Side-chain replacements in a minibinder against Profilin-5

The target is Profilin-5, with the sequence: MSWQAYVDDHLLCDIEGQHLSAAAIVGHDGSVWAQSENFPELKPEEVAGMIKDFDEPGTLAPTGLFVGGTKYMVIQGEPGVVIRGKKGTGGITIKKTGMSLIIGIYDEPMTPGQCNMVVERLGDYLIEQGF

The starting minibinder has the sequence: MSKLKKVAKEYIELLEEILKVLKEIDEKLYNDVKPFYEEDIKKAKEVLENFDFYSEKSDEYLKAYEKYKYVKKMNLAQFKVLLEEKNQ

A model of the two together, with the target as the first chain:
């Protein structure tokens, strides 16, 4: 299965009648392995910030999580594993694997729980496959 | 009380305080986030209730819960600022 197929079929899939608004799989260096057409352009410093928080948990909480210039309030996560952000009625989940970041952006009516489910199940699968 | 028990209890109290602050900020935000915080509380309570099982790895759990607590202190500070801005 190609990386684009993971985005198209496993991140942008239907879940309880809802869909992520945008999704991507990126390397820890910021290289895009695959993304939805509407995924915002990541800045190098944004990806570096995500990796720094995964390595040193809590570094994004006081300043916010920036993705494509959009600021998300860090609301919850598992140190070194997942960062969960909120902006208005939407939000973002970033799941770290051994080689990648799995990123899902949602808007209402999708819930944070539905976004986490979609992103983290793919992340867990890729970790199991050695990625 | 061991260090792990103390830190796990402080973590639970911190999570409960964050939920209170989030509810004051926005009821929908609170409802969206609450299930994840409740799961984190449940896991921490399992450590407290099953301490003997976890004591062989006490240092690992202590380091983990110290990190969890640190992150939640940063979250709480951020949320308190947001609440103050809302109330202006």
């Amino acid at each position: 299965m190609s990386w684009q197929a993971y985005v198209d079929d496993h991140l942008l899939c239907d879940i309880e009648g809802q869909h992520l608004s945008a999704a991507a799989i990126v390397g820890h260096d910021g290289s895009v392995w695959a993304q939805s057409e509407n995924f915002p352009e990541l800045k190098p410093e944004e990806v570096a910030g995500m990796i720094k928080d995964f390595d040193e948990p809590g570094t994004l909480a006081p300043t916010g999580l920036f993705v494509g210039g959009t600021k998300y309030m860090v609301i919850q996560g598992e140190p070194g594993v997942v960062i969960r952000g909120k902006k208005g009625t939407g939000g973002i989940t970033i799941k770290k694997t051994g080689m990648s970041l799995i990123i899902g952006i949602y808007d209402e009516p999708m819930t944070p729980g539905q976004c986490n489910m979609v992103v983290e199940r793919l992340g867990d699968y890729l970790i199991e496959q050695g990625f | 009380m061991s260090k792990l028990k103390k830190v796990a209890k402080e973590y639970i109290e911190l999570l409960e305080e964050i939920l209170k602050v989030l509810k004051e900020i926005d009821e929908k935000l609170y409802n969206d986030v609450k299930p994840f915080y409740e799961e984190d509380i449940k896991k921490a309570k399992e450590v407290l209730e099953n301490f003997d099982f976890y004591s062989e790895k006490s240092d690992e759990y202590l380091k983990a819960y110290e990190k969890y607590k640190y992150v939640k202190k940063m979250n709480l500070a951020q949320f308190k600022v947001l609440l103050e801005e809302k109330n202006q």

All structures here, and every gain, loss or lack of change, come from computation rather than measurement.

The first mutant, Asp32Asn, is expected to hurt relative to the reference, meaning the best binder so far, on which each mutant is built. Asp32, in helix 2 of the binder, forms a salt bridge with target Lys86 and rests against target Pro112. Asparagine keeps the size but lacks the charge, and the mutant cannot be placed reliably on the target. The charge pair probably helps hold this arrangement.

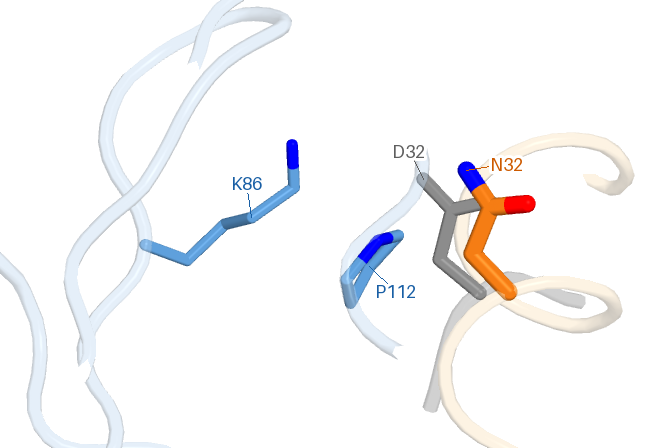
Binder replacement Asp32Asn, with the old side chain in gray, the new one in orange, and target Lys86 and Pro112 in blue. Only one of the repeated predictions is pictured each time, with dashes for its possible hydrogen bonds; the text goes by what most predictions agree on, which may be fewer bonds.

Tyr37Ile, also in helix 2, is predicted to be damaging. The tyrosine donates a hydrogen bond to the backbone of target Ile75 and lies against target Gln76. With isoleucine the binder's position becomes uncertain, plausibly because the shorter side chain has neither the reach nor the hydroxyl.

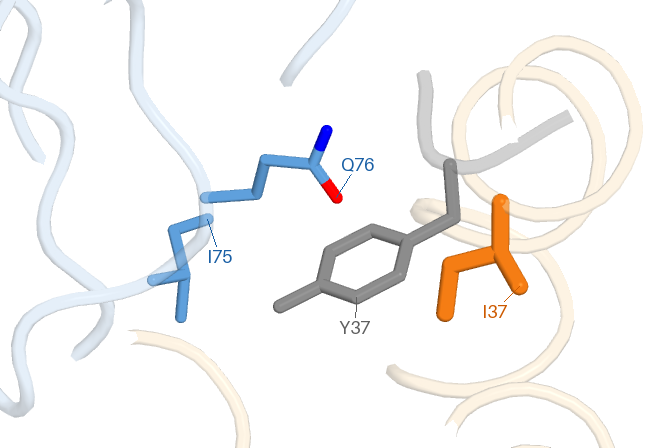
Tyr37Ile beside target Ile75 and Gln76.

Gln78Phe, in helix 3, is predicted to be tolerated, with no clear change. Glutamine only grazes target Ala61, Pro62, Met73 and Val74, whereas phenylalanine settles against target Met73 and Ile75. The binder shifts, bringing its Tyr70 onto target Pro57 and Pro79 while its Tyr68 and Val71 lose their packing. The gains and losses appear to cancel, and the starting design remains the reference.

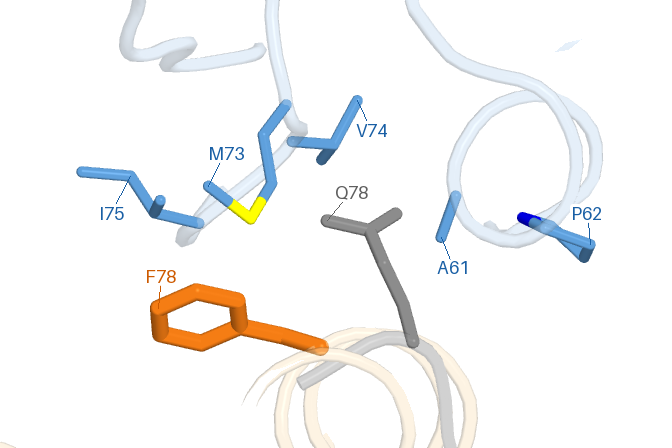
Gln78Phe with target Ala61, Pro62, Met73, Val74 and Ile75.

With Asp40Asn, predicted binding is weaker. This helix 2 aspartate forms a hydrogen bond with target Gln76. Asparagine could in principle do the same, yet no dependable model of the complex emerges. The charged carboxylate may be the better acceptor here.

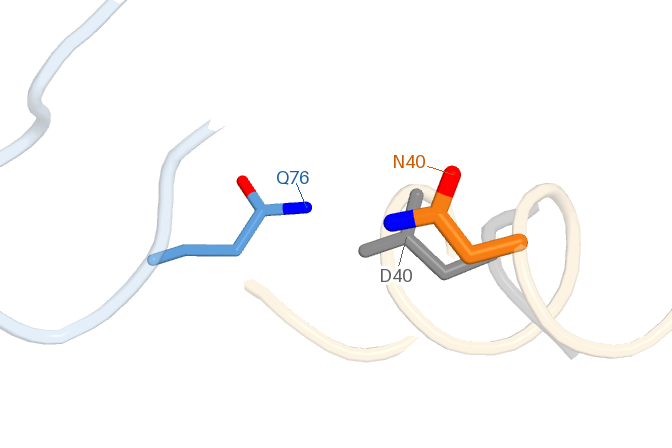
Asp40Asn next to target Gln76.

Lys67Leu is predicted to stabilize the complex. Neither residue at this helix 3 position touches the target consistently, but the binder moves. Its Tyr11 gains a hydrogen bond to target Gln76, its Phe36 reaches target Ile75, and its Tyr37 switches backbone partners from target Ile75 to Gln76, while some packing on target Pro57 and Pro79 is lost. The benefit seems indirect, perhaps arising from how helix 3 sits. This mutant becomes the reference.

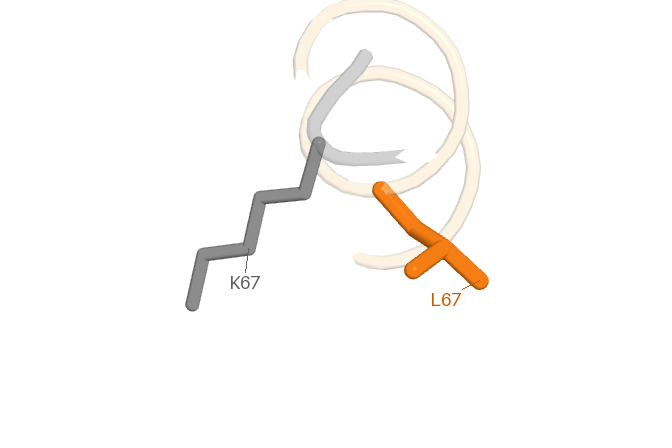
Lys67Leu in superimposed binders, with no target residue near enough to draw.

Asn75Ile is expected to hurt. In the reference, this helix 3 asparagine forms a hydrogen bond with target Gln76. Isoleucine instead lies against target Val74 and Ile75, and the binder shifts so that its Tyr11 and Tyr37 also lose their bonds to target Gln76. The added nonpolar contact apparently does not repay the loss of this polar network.

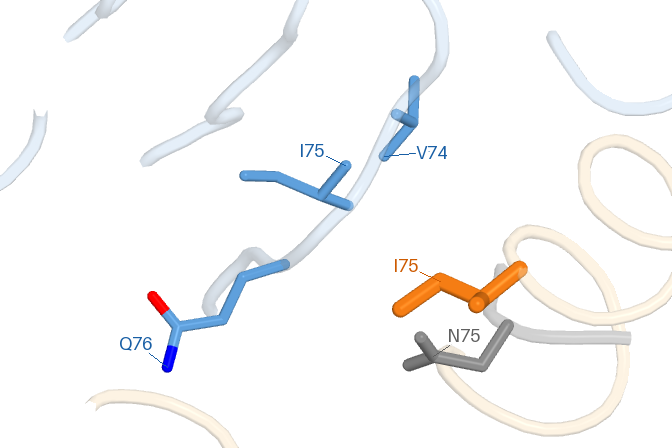
Asn75Ile in superimposed binders, with target Val74, Ile75 and Gln76.

Asp32Met is predicted to be severely damaging. Methionine cannot reproduce the aspartate's salt bridge to target Lys86, and the mutant has no well-defined placement. A polar and a nonpolar neutral residue have now both fared poorly, which suggests that the charge matters in this arrangement.

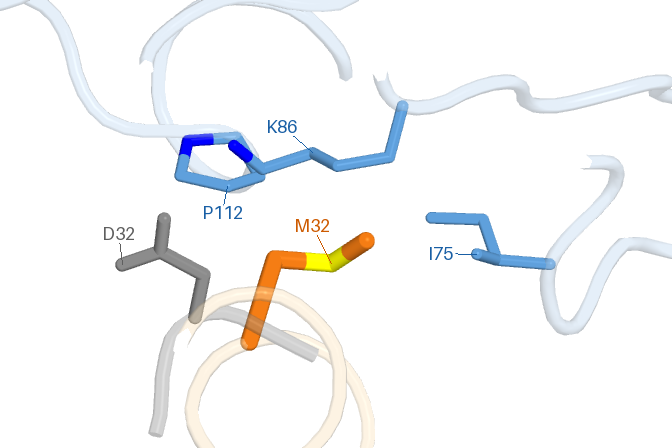
Asp32Met in superimposed binders, with target Ile75, Lys86 and Pro112.

For Tyr11Phe + Asp52Asn + Lys63Glu, predicted binding is much weaker. Binder Tyr11, in helix 1, loses the hydroxyl that bonds to target Gln76, while the binder's loop residue Asp52 and helix 3 residue Lys63 have no lasting target contact to lose. The mutant's geometry is uncertain. The hydroxyl is the obvious suspect, but the three effects cannot be separated.

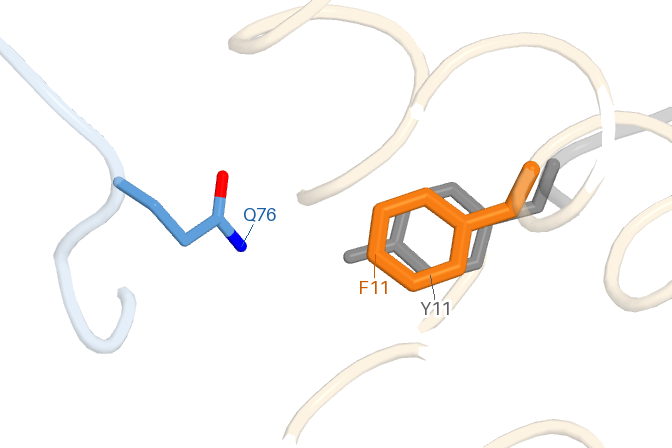
Tyr11Phe next to target Gln76.

Met74Gln, in helix 3, is expected to help greatly. Methionine lies against target Pro57 and Pro79, whereas glutamine only brushes target Gly58 and Ala61. As the binder resettles, its Leu67 meets target Pro57, its Phe36 trades target Ile75 for Asn116, and its Tyr37 bonds again to the backbone of target Ile75. The bond from binder Tyr11 disappears, so it is not essential. A polar residue at position 74 may free the target's prolines for other partners. The reference now carries Lys67Leu + Met74Gln.

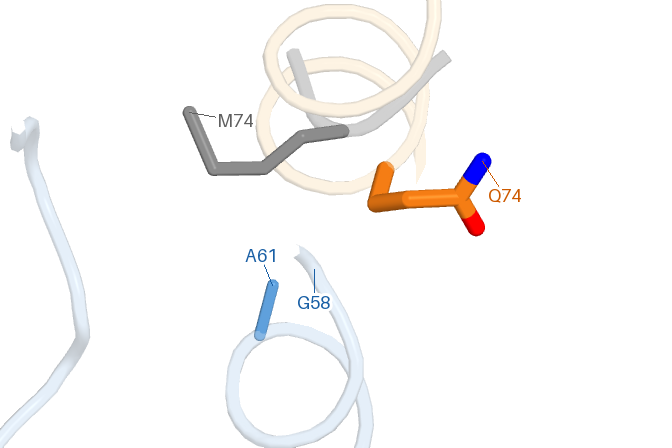
Met74Gln in superimposed binders, with target Gly58 and Ala61.

Glu17Lys is predicted to destabilize the complex strongly. This helix 1 position makes no persistent target contact in either form. Yet the binder shifts, its Leu67 and Val71 leaving target Pro57 and its Tyr68 leaving target Pro79, while its Val81 reaches target Pro62. The charge reversal may disturb interactions within the binder, though the contacts do not reveal the cause.

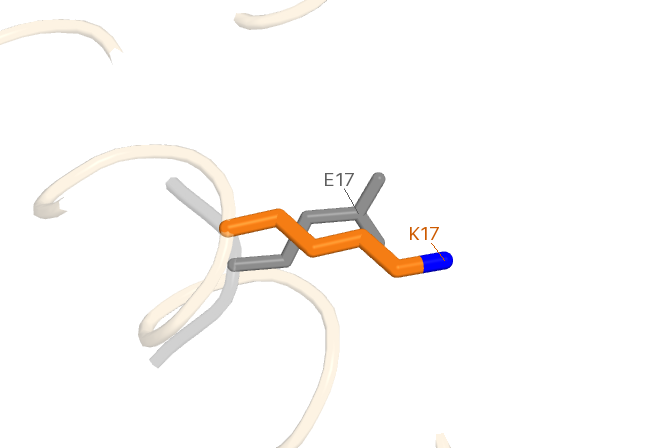
Glu17Lys, with no target residue close enough to show.

Asn75Ile, made on the present reference, is predicted to be very damaging. The asparagine now only skims target Ala61, Val74 and Ile75, but with isoleucine the binder has no reliable placement. A lost hydrogen bond therefore cannot explain both results at this position. A nonpolar, beta-branched side chain may simply suit this part of the helix poorly.

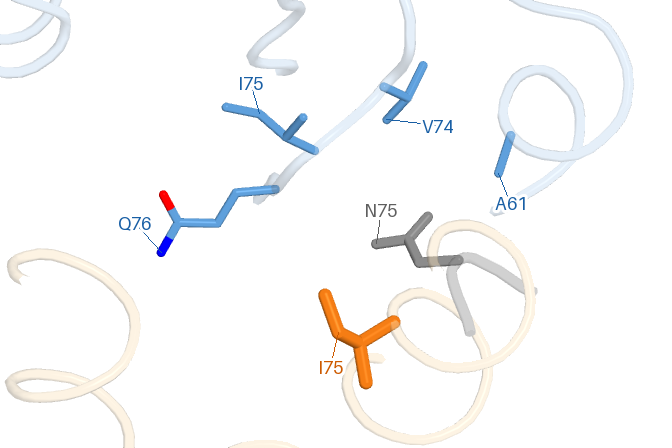
Asn75Ile with target Ala61, Val74, Ile75 and Gln76.

Leu67Val gives much weaker predicted binding. Both side chains rest on target Pro57 and Pro79, so the contacts do not explain the drop. Valine is shorter and less favorable in a helix than leucine, and either property could contribute.

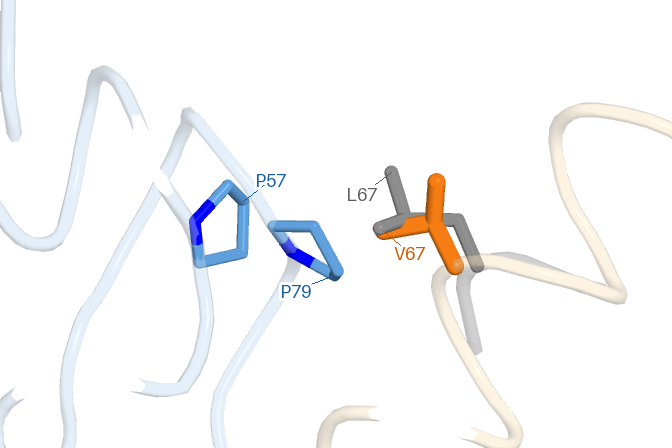
Leu67Val beside target Pro57 and Pro79.

Ala8Val + Asn75Ile + Gln78Asn is expected to hurt badly. Binder Ala8, in helix 1, has no regular target contact, and the two helix 3 amides touch only lightly around target Ala61. The mutant complex cannot be modelled with confidence. Asn75Ile is very damaging alone and could account for this, although the other replacements may add to it.

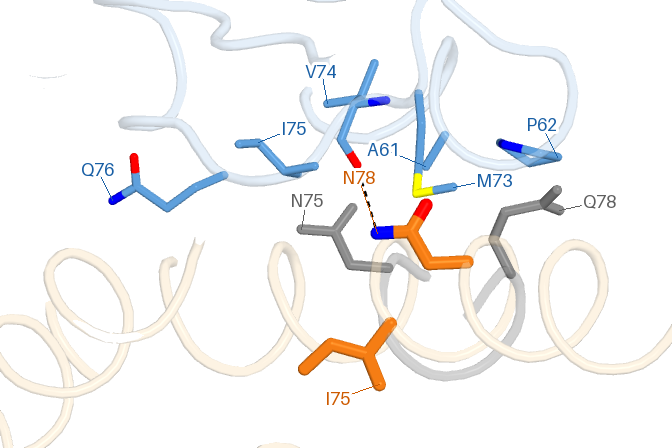
Asn75Ile + Gln78Asn with target Ala61, Pro62 and Met73 through Gln76.

Lys28Met + Phe36Leu + Val71Ala is predicted to be strongly destabilizing. Binder position 28 keeps its contact with target Thr89 but loses a salt bridge to target Glu108. Leucine at 36 retains target Gln76 and Pro112 but misses target Arg84 and Asn116, and alanine at 71 leaves target Pro57 and Gly58. Helix 3 also rearranges its contacts. Each replacement gives something up, so none can be singled out.

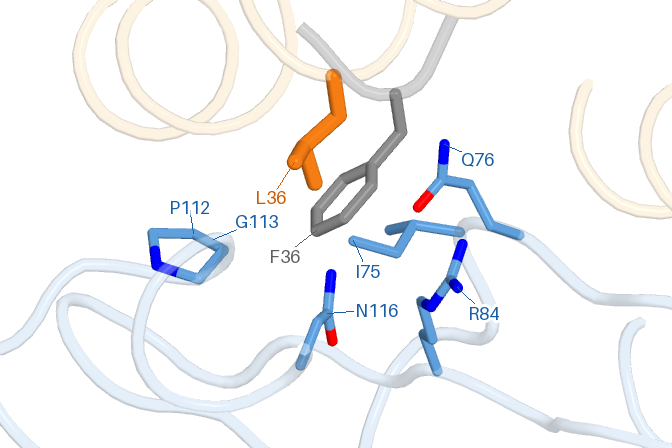
Phe36Leu among target Ile75, Gln76, Arg84, Pro112, Gly113 and Asn116.

Ser58Ala is expected to hurt. This binder loop position has no stable target contact before or after, and at the interface binder Phe36 merely exchanges target Arg84 for Gly113. That explains little. Serine may support the loop's shape, as its hydroxyl often does near helix ends.

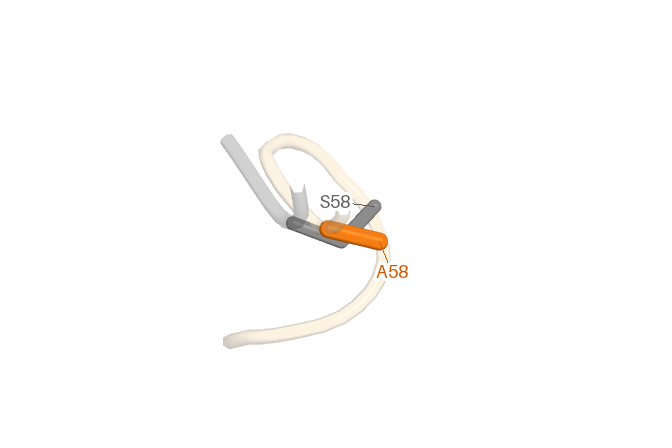
Ser58Ala, with no target residue near enough to appear.

With Gln78Asn alone, predicted binding is weaker. Glutamine lightly touches target Ala61 and Pro62, while asparagine sits against that alanine and bonds to its backbone. Binder Phe36 again exchanges target Arg84 for Gly113. The contacts give no clear reason for the loss, and they show that an added hydrogen bond need not improve a design.

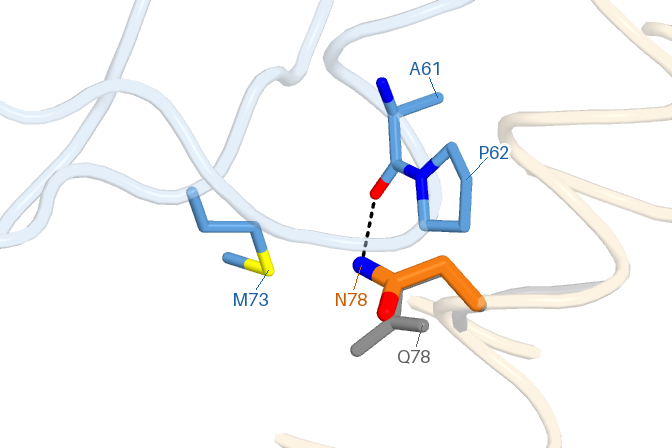
Gln78Asn with target Ala61, Pro62 and Met73.

Phe36Asp + Asp40Glu + Gln78Phe is predicted to be highly damaging. It puts a charge in place of the ring that covers target Gln76, Arg84, Pro112 and Asn116, and lengthens the acid that bonds to target Gln76. No trustworthy placement results. Gln78Phe is tolerated in the starting design, which casts suspicion on the helix 2 replacements, but neither is tested alone.

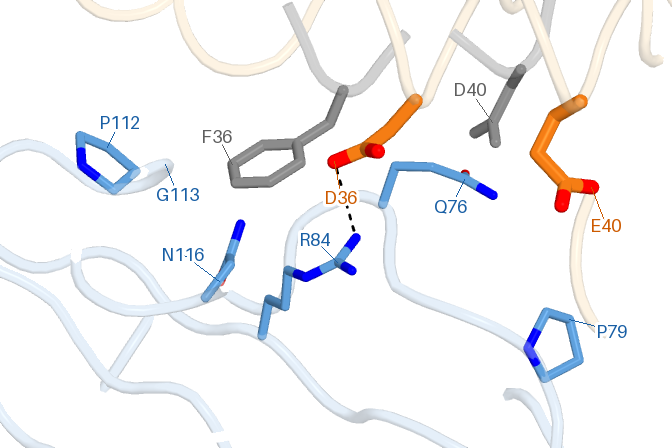
Phe36Asp + Asp40Glu with target Gln76, Pro79, Arg84, Pro112, Gly113 and Asn116.

Val33Tyr + Lys57Asp + Val71Lys is predicted to be advantageous. In helix 2, tyrosine keeps the valine's contact with target Ile75, extends to target Pro112 and forms a hydrogen bond with target Tyr106. In helix 3, position 71 leaves target Pro57 and Gly58, its lysine lying along target Pro79 and forming a salt bridge with target Glu78. Binder loop position 57 makes no consistent contact. The binder shifts, and its Asp32 loses the salt bridge to target Lys86. The new interactions plausibly outweigh that loss, though the credit belongs to the set, and all three enter the reference.

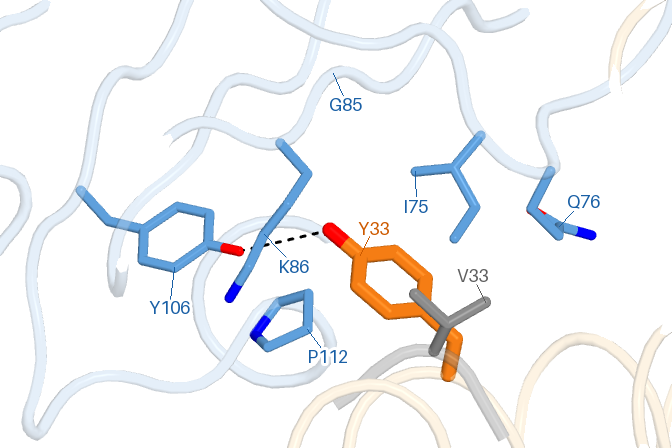
Val33Tyr among target Ile75, Gln76, Gly85, Lys86, Tyr106 and Pro112.

For Tyr33Met + Tyr70Leu + Gln78Asp, predicted binding is far weaker. The replacements remove the hydroxyl that bonds to target Tyr106, the ring that rests on target Pro57 and Pro79, and a glutamine that now lies along target Val74 to Gln76 and bonds to the latter's backbone. The mutant's position is unresolved, and any of these losses could be responsible.

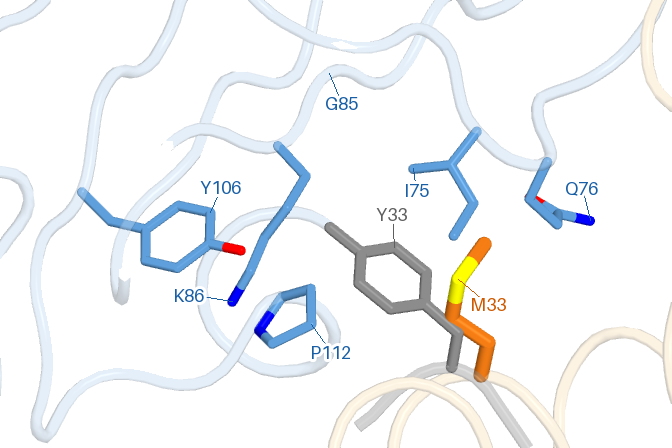
Tyr33Met in superimposed binders, with target residues including Ile75, Tyr106 and Pro112.

The best design overall carries Val33Tyr + Lys57Asp + Lys67Leu + Val71Lys + Met74Gln. Its predicted binding is much stronger than that of the starting design, and its interface is modelled with confidence.

Its sequence is: MSKLKKVAKEYIELLEEILKVLKEIDEKLYNDYKPFYEEDIKKAKEVLENFDFYSEDSDEYLKAYELYKYKKKQNLAQFKVLLEEKNQ

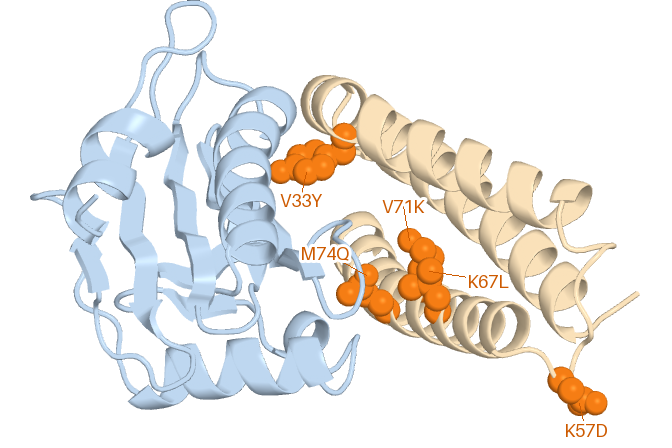
The whole final complex, with the target in pale blue, the binder in pale orange, and side chains that differ from the start as orange spheres.

Against Profilin-5, the predictions favor aromatic side chains along binder helix 2. Tyr33 spans target Ile75 and Pro112 and bonds to target Tyr106, Phe36 covers the patch around target Gln76, Arg84 and Asn116, and Tyr37 rests on target Gln76. The evidence for positions 33 and 36 comes only from combined replacements. Aspartate is preferred at binder positions 32 and 40 in the earlier arrangements, but that preference is untested in the best design, where Asp32 has lost its salt bridge and Asp40 lies near the like charge of target Glu78.

On binder helix 3, the predictions favor leucine over lysine or valine at 67 and glutamine over methionine at 74. These residues join binder Tyr70 around target Pro57 and Pro79, while binder Lys71 offers a complementary charge to target Glu78. Asparagine suits position 75 and glutamine suits position 78. The models argue against beta-branched residues at binder positions 37, 67 and 75, against shortening Gln78, and against combinations that remove the interface rings. They also favor keeping binder Glu17 and Ser58, which matter even without lasting contact with the target.